Editing a nanobody against a DUF2283 domain-containing protein

The surface this nanobody covers is built mostly from beta strands, with a few loop and helical residues, and it mixes charged side chains with aromatic and aliphatic ones. It belongs to a DUF2283 domain-containing protein from Actinomycetota, and the chain used here may be a single domain of that protein.

The target sequence is: MTLTLGGITFDRVVYDADGDVLYLHVGDPSTAVEFEGVPEGHHVRYAVDGSLVGITLLSPKWLLEHDGEIVLTLPERTIRATDLRPVLAAV

The starting nanobody is: QVQLVESGGGLVQVGGSLRLSCVVSGSTFDSYYIGWYRQAPGKRREMVADILTNGSALYAGSVKGRFTISRDNAKKTSYLQMNNVKPEDTGVYYCRLENDSFYWGQGTQVTVSS

Computed backbone of the complex, before any changes:
Amino acid sequence: MTLTLGGITFDRVVYDADGDVLYLHVGDPSTAVEFEGVPEGHHVRYAVDGSLVGITLLSPKWLLEHDGEIVLTLPERTIRATDLRPVLAAV
Amino acid sequence: QVQLVESGGGLVQVGGSLRLSCVVSGSTFDSYYIGWYRQAPGKRREMVADILTNGSALYAGSVKGRFTISRDNAKKTSYLQMNNVKPEDTGVYYCRLENDSFYWGQGTQVTVSS
Repeated sequence: MTLTLGGITFDRVVYDADGDVLYLHVGDPSTAVEFEGVPEGHHVRYAVDGSLVGITLLSPKWLLEHDGEIVLTLPERTIRATDLRPVLAAV
Repeated sequence: QVQLVESGGGLVQVGGSLRLSCVVSGSTFDSYYIGWYRQAPGKRREMVADILTNGSALYAGSVKGRFTISRDNAKKTSYLQMNNVKPEDTGVYYCRLENDSFYWGQGTQVTVSS
């Protein structure tokens, strides 16, 4: 299963329903060398070349149910997700 | 099978210190990022700190400068050193393997009292 957010297609998609945490990566997770937290409480992972290779979304099911969207504010762009039902239901 | 066991929680006075431990079994441990999270009653689970395999760490702004995350790959253990604790640090603390894993421990309760 893949998921596209912010123009990035993640090919590693793992949802933990008990903790309500969605883990996203592009390719091999060991390529990440830097983490950053975003103001919304999620965190992102970057490779050595500065490309975004991972996102960990905290409480995505709760946020969609209560806010209707998930927002990540990055220095260069804002990522919004409004429909993750295929991923949240697939687990 | 992978298991994570948190320990070291308890009652601590404001301004005090506490060290939490997360022992991991059933994995290669040194291939994973390790994350610490916490959850207070009625609130969502939030990130506290993450540590990469090379020792680089990320902290939530609310704990930066007060908490230190570390790892001992030989013991398959991550530590969260909590210094100068505040009432808002009260909650259940969890560790997690971060890469392509979603295993959580059962958590350890930290209660900060005045």

The structures are computer models, and every effect on binding is predicted from them rather than measured. Residues are numbered sequentially along each chain, with no antibody numbering scheme. Each design is made from the best one so far, which I call the working design. At first that is the starting nanobody, which cannot be placed reliably on the target.

We begin with alanine in place of Leu52 and methionine in place of Leu58, both in the binder's CDR2. Basically, the pair moves predicted binding nowhere. One edit trims a hydrophobic side chain and the other makes one more flexible, but the binder still has no dependable placement, so there are no contacts to interpret. Both leucines stay.

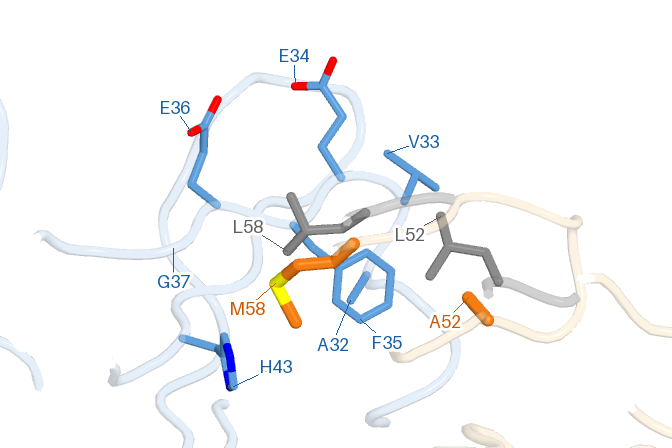
Alanine in place of binder Leu52 and methionine in place of binder Leu58, with old side chains gray, new ones orange, and target residues, including Val33, Phe35 and His43, blue. Only one of the repeated predictions is pictured each time, with dashes for its possible hydrogen bonds; a bond that most other predictions lack is treated as absent in the text.

Next comes methionine in place of Asn99, in CDR3. The computed verdict on binding is that it holds steady. The methionine lies against target Tyr23, His25 and Pro29, reasonable company for a flexible nonpolar chain, but those contacts bring no evident advantage. We keep the starting sequence.

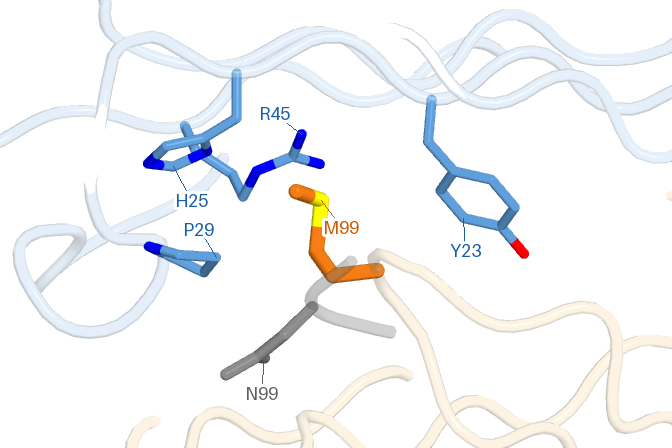
Methionine in place of binder Asn99, beside target Tyr23, His25 and Pro29.

The design with lysine in place of Ser56 in CDR2 and glycine in place of Asp100 in CDR3 is predicted to bind more avidly than the working design. The binder now has a defined position, with Lys56 forming a salt bridge to target Glu34 and Gly100 just brushing target Val14. Adding a positive charge and removing a negative one plausibly both suit this acid-rich surface, though this comparison cannot separate them. Both edits go forward.

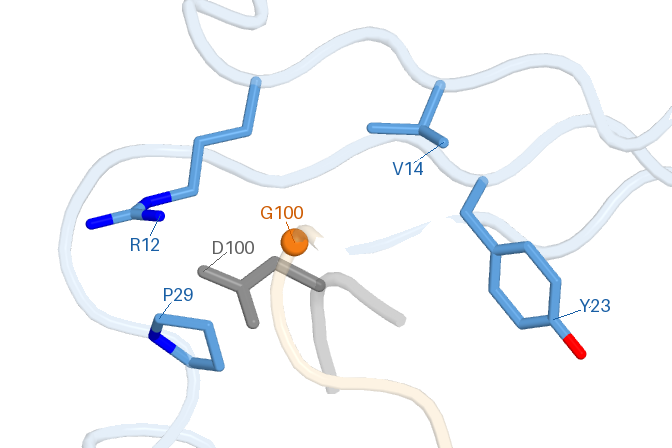
Glycine in place of binder Asp100, with target Arg12, Val14, Tyr23 and Pro29.

If we put phenylalanine in place of Leu52, binding is expected to be essentially untouched. The leucine spans target Val33, Glu34 and Phe35, whereas the ring meets only Phe35, and the binder shifts. Its Lys56 gains a salt bridge to target Glu36, but its Tyr33 loses a hydrogen bond to the backbone of target Pro29. These and other exchanges may cancel out. Leu52 stays.

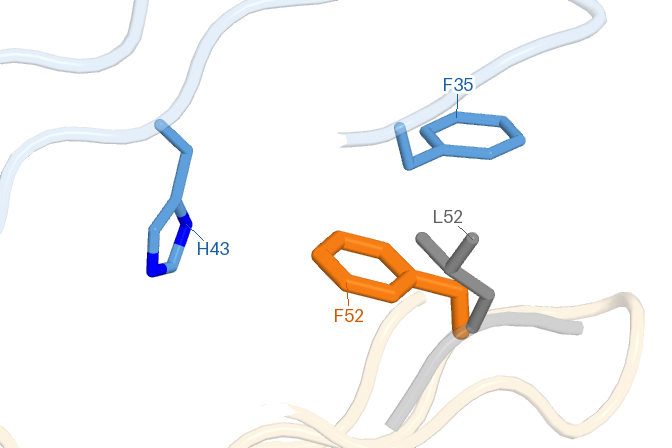
Phenylalanine in place of binder Leu52 near target Phe35 and His43, with the old binder superposed on the new pose.

With proline in place of Phe102, in CDR3, modelled binding appears diminished. The phenylalanine rests along the target strand at Val14, Tyr15 and Asp16, and with proline the binder's placement becomes uncertain. Proline both removes the broad ring and constrains the backbone, and either could be responsible. The edit is dropped.

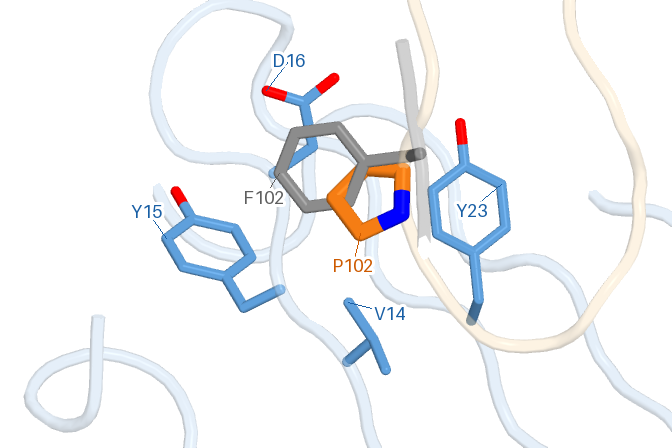
Proline in place of binder Phe102, with target Val14, Tyr15, Asp16 and Tyr23.

For arginine in place of Asn54 in CDR2 and asparagine in place of Arg96 in CDR3, note that predicted binding stays put. Asn54 hydrogen-bonds to the backbone of target Val33, which the new arginine only grazes. Arg96 makes a salt bridge to target Asp16 and a hydrogen bond to target Tyr23, while its replacement makes no lasting contact. New packing of binder Asn99 against target Pro29, and binder Phe102 against target Tyr23, may offset these losses. Neither edit is kept.

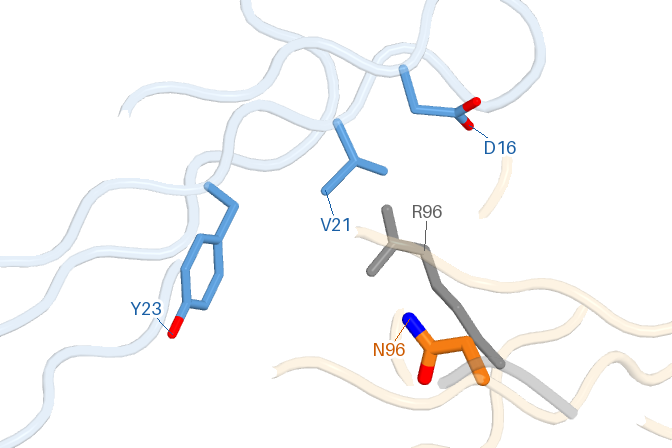
Asparagine in place of binder Arg96, with target Asp16, Val21 and Tyr23.

Now take alanine in place of Asp50 and methionine in place of Leu52, in CDR2, with tryptophan in place of Gly100. Basically, they leave computed binding where it is. Ala50 touches target Phe35 as the aspartate does, and Met52 trades target Glu34 for Ala32 while keeping Val33 and Phe35. Trp100 reaches target Arg12. The more hydrophobic set offers no net benefit, and the working design stands.

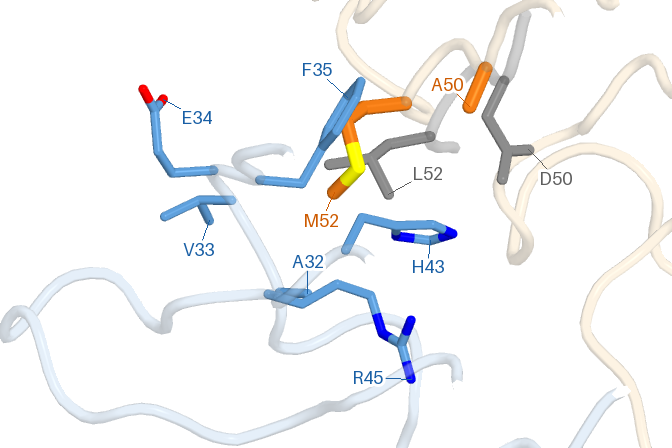
Methionine in place of binder Leu52 and alanine in place of binder Asp50, near target Ala32, Val33, Phe35 and His43.

For phenylalanine in place of Ile51 in CDR2, together with tyrosine in place of Arg96, the predicted verdict is worsened binding. Ile51 only skims target Phe35, while Arg96 engages target Asp16 and Tyr23; after the edits, the binder has no reliable position. Lost charge alone is an incomplete explanation, since the Asn96 design holds level. Either new ring may be hard to accommodate, and both are discarded.

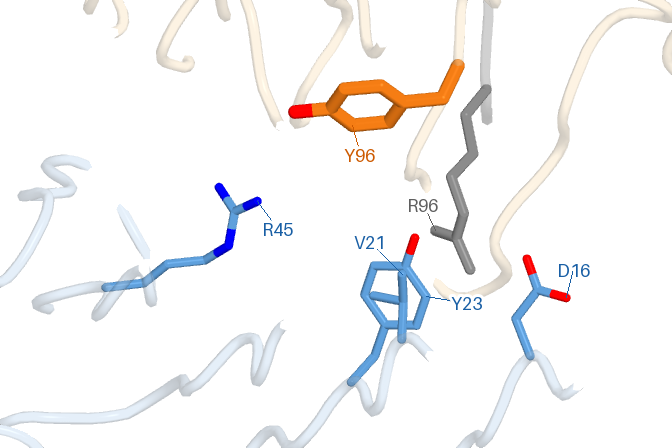
Tyrosine in place of binder Arg96, with target Asp16, Val21, Tyr23 and Arg45.

The design with arginine in place of Phe102 is expected to bind less avidly than the working design. A positive charge near target Asp16 looks attractive on paper, but exchanging the ring that covers target Val14, Tyr15 and Asp16 again leaves the placement uncertain. Taken with the proline result, this suggests that flat, nonpolar packing matters here. Phe102 remains.

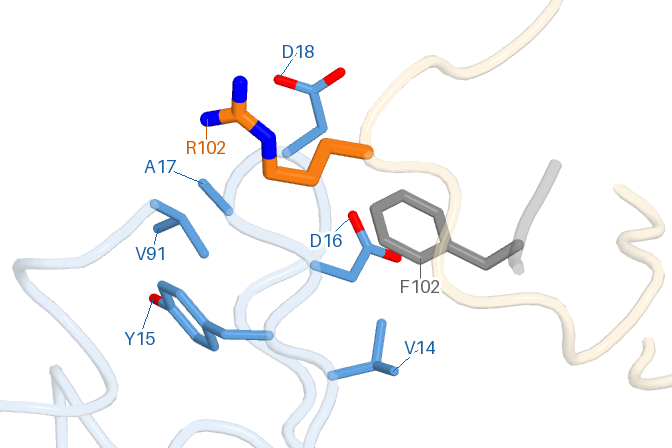
Arginine in place of binder Phe102, with the variant superposed on the earlier pose beside target Val14, Tyr15, Asp16 and Asp18.

If we put glutamate in place of Tyr33, in CDR1, binding is predicted to improve. The tyrosine leans on target Pro29 and Arg45 and hydrogen-bonds to the Pro29 backbone. Glutamate instead forms a salt bridge with that arginine, and the charge pairing may outweigh what is lost. Elsewhere some packing disappears, and binder Phe102 exchanges target Tyr15 for Tyr23. Glu33 joins the working design.

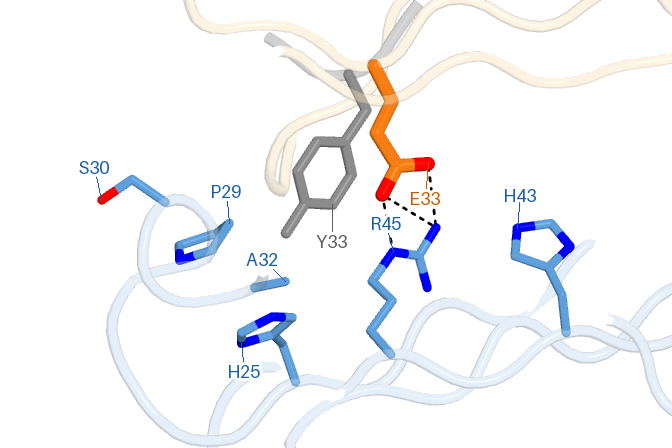
Glutamate in place of binder Tyr33, with target Pro29, His43 and Arg45.

With asparagine in place of Asp50, phenylalanine in place of Leu52 and asparagine in place of Lys56, modelled binding appears greatly enhanced. Asn50 rests against target His43, replacing the aspartate's hydrogen bond to it and contact with target Phe35. Phe52 meets the rings of both Phe35 and His43, where leucine touches target Glu34 and Phe35. Asn56 gives up the salt bridge to Glu34 and hardly reaches Phe35.

Farther off, binder Tyr37, Asn54 and Arg96 gain packing against target Val21, Phe35 and Asp16, respectively, while binder Glu33 loses its salt bridge. Better overall packing may explain the gain, but no single edit earns the credit, and Phe52 alone is neutral in the earlier background. All three are carried forward.

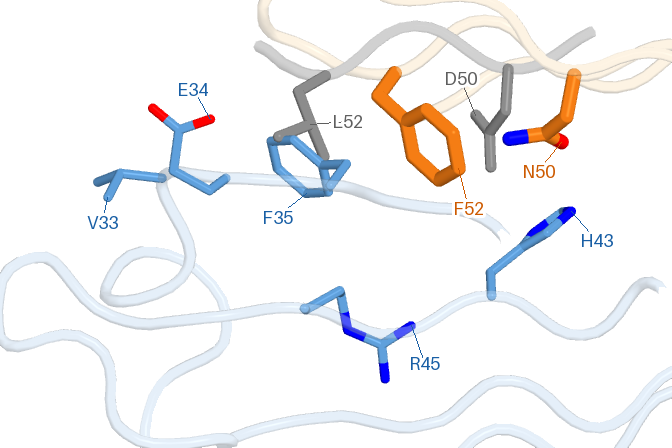
Phenylalanine in place of binder Leu52 and asparagine in place of binder Asp50, near target Glu34, Phe35 and His43.

For tyrosine in place of Phe52 and glycine in place of Phe102, note that predicted binding goes down sharply. The binder sits differently. Tyr52 leaves target Phe35 and His43 for Pro29 and Ser30, hydrogen-bonding to the Pro29 backbone and to target Arg45. Gly102 replaces ring packing against target Val14 and Asp16 with backbone hydrogen bonds to Asp16 and Gly19. The new polar contacts seem a poor exchange for the aromatic ones, though the blame cannot be divided. Both phenylalanines stay.

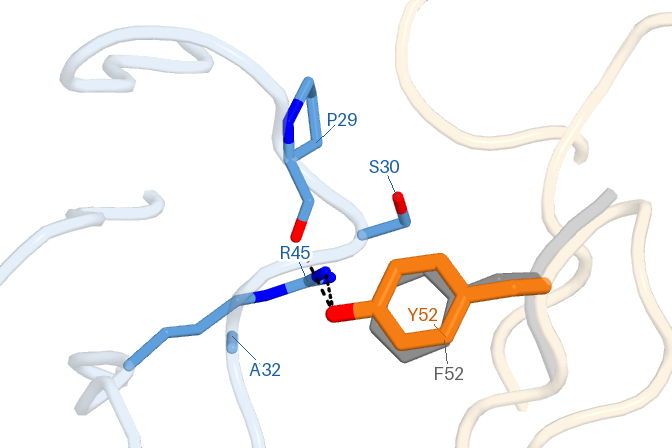
Tyrosine in place of binder Phe52 near target Pro29, Ser30 and Arg45, with the old binder superposed on the new pose.

Basically, threonine in place of Ser101, in CDR3, pushes computed binding neither up nor down. Neither residue keeps up a contact with the target, so the extra methyl group presumably has nothing to work against. We retain the serine.

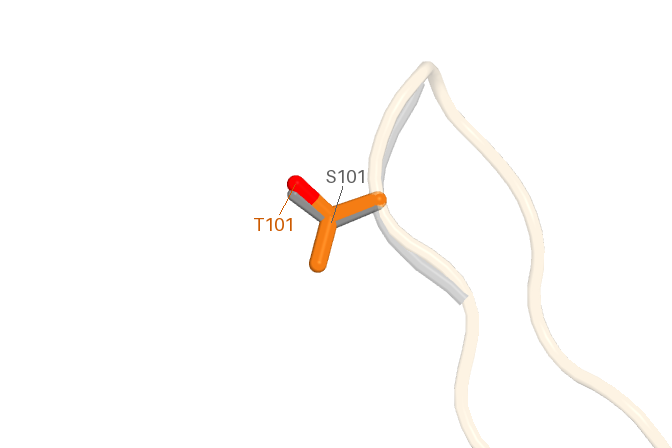
Threonine in place of binder Ser101, with no target residue near enough to draw.

For phenylalanine in place of Gly100, the modelled verdict is much worse binding. Glycine sits at the very edge of contact with target Val14 and Tyr23. The ring only grazes target Asp16 and Tyr23, and the binder adopts a different pose. The loop may need glycine's small size or backbone freedom in this arrangement, although the earlier design containing Trp100 shows that bulk is not always penalized. Gly100 stays.

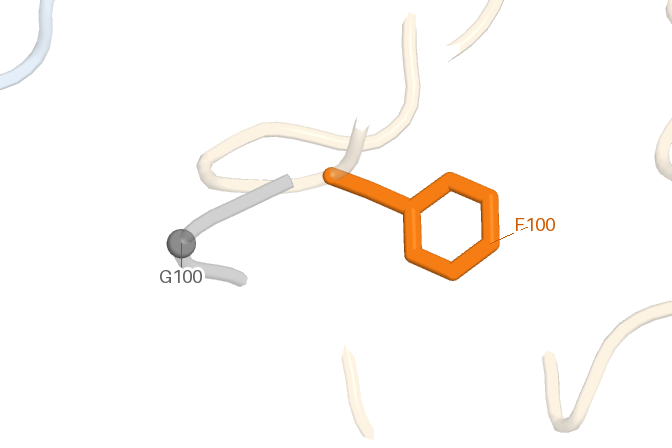
Phenylalanine in place of binder Gly100, with the old binder superposed on the new pose and no target residue near enough to draw.

The design with lysine in place of Asn56 is predicted to bind more avidly than the working design. Where asparagine scarcely meets target Phe35, lysine lies along it, hydrogen-bonds to its backbone and forms a salt bridge with target Glu36. A long aliphatic stem with a charged tip seems well matched to neighbouring aromatic and acidic residues. This also suggests that the earlier triple edit gains despite losing its lysine. Lys56 returns to the working design.

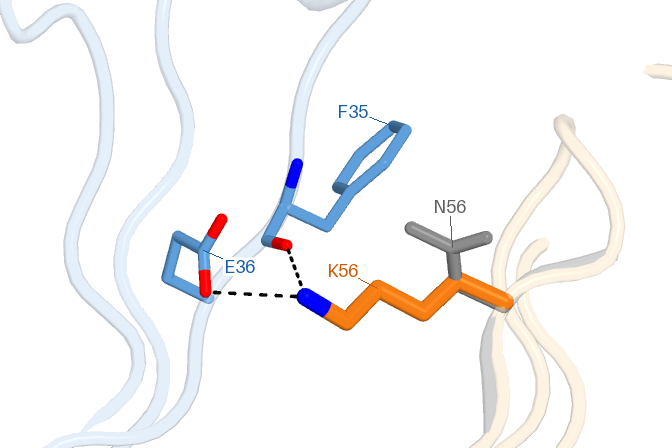
Lysine in place of binder Asn56, beside target Phe35 and Glu36.

If we put aspartate in place of Gly100, binding is expected to be severely compromised. Glancing contacts with target Val14 and Tyr23 give way to a salt bridge with target Arg12, and binder Glu33 regains its bridge to target Arg45, so the contacts do not explain the loss. Loop strain or the cost of desolvating a carboxylate might. We keep the glycine.

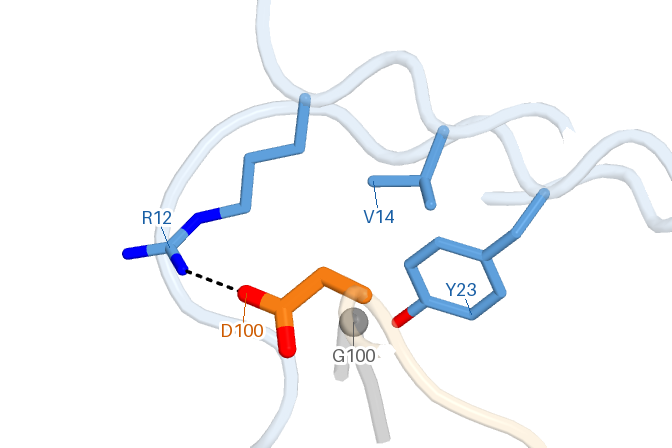
Aspartate in place of binder Gly100, with target Arg12, Val14 and Tyr23.

With isoleucine in place of the binder's Leu58 and tyrosine in place of Arg96, computed binding appears greatly diminished. Isoleucine keeps the leucine's contacts with target Gly37 and His43. Tyrosine makes no persistent contact, forfeiting the arginine's salt bridge to target Asp16 and packing against Asp16 and Val21. Gains at binder Glu33 and Phe102 do not compensate. I suspect Tyr96, since both designs containing it lose ground, but it is never tested alone. Neither edit is adopted.

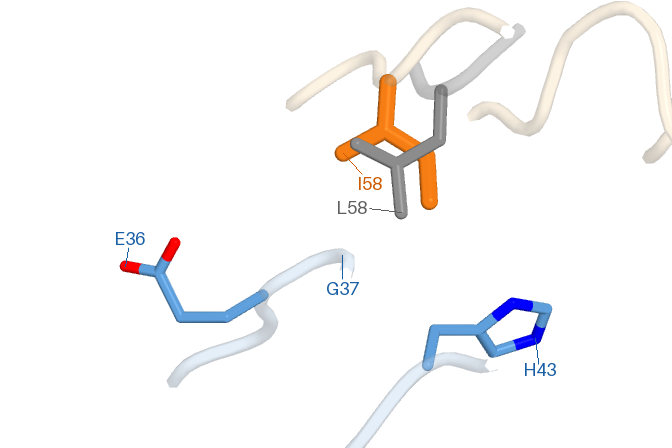
Isoleucine in place of binder Leu58, with target Glu36, Gly37 and His43.

The best design overall has glutamate in place of Tyr33, asparagine in place of Asp50, phenylalanine in place of Leu52, lysine in place of Ser56 and glycine in place of Asp100. It is predicted to bind far better than the starting nanobody, and its interface is modelled with confidence.

Its sequence is: QVQLVESGGGLVQVGGSLRLSCVVSGSTFDSYEIGWYRQAPGKRREMVANIFTNGKALYAGSVKGRFTISRDNAKKTSYLQMNNVKPEDTGVYYCRLENGSFYWGQGTQVTVSS

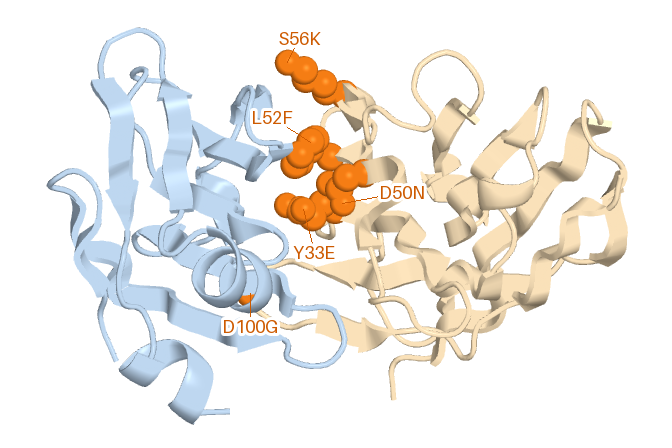
The whole final complex, with the target pale blue, the binder pale orange and the side chains that differ from the start as orange spheres.

The predictions favor a binder that covers two patches. CDR2 takes the one around target Phe35, Glu36 and His43. Here the favored combination is an aromatic Phe52 against both target rings, a neutral Asn50 beside His43, and a long, positive Lys56 reaching Glu36. Binder Asn54 and Leu58 add packing. In CDR1, glutamate is preferred to tyrosine at position 33 where the two are compared, although its salt bridge is absent from the final model.

The other patch, around target Val14, Asp16, Val21 and Tyr23, is met by CDR3 and the framework. The models favor phenylalanine at binder position 102 and glycine at 100. Binder Arg96 pairs with target Asp16, though an earlier design manages without it, and binder Glu98 rests against target Tyr23. From the framework, Trp104 hydrogen-bonds to target Asp16 and Tyr37 touches target Val21, while Arg44 extends the interface to target Ser59 and Trp62, and Met47 to the target's Leu58. These framework contacts are untested by edits.

The predictions argue against proline or arginine at binder position 102, and against aspartate or phenylalanine at 100. With less certainty about the individual culprit, they also disfavor tyrosine at 96 and giving up both interface phenylalanines together. An added salt bridge or hydrogen bond is not enough reason to keep an edit, because several designs gain one and are still predicted to bind far more weakly.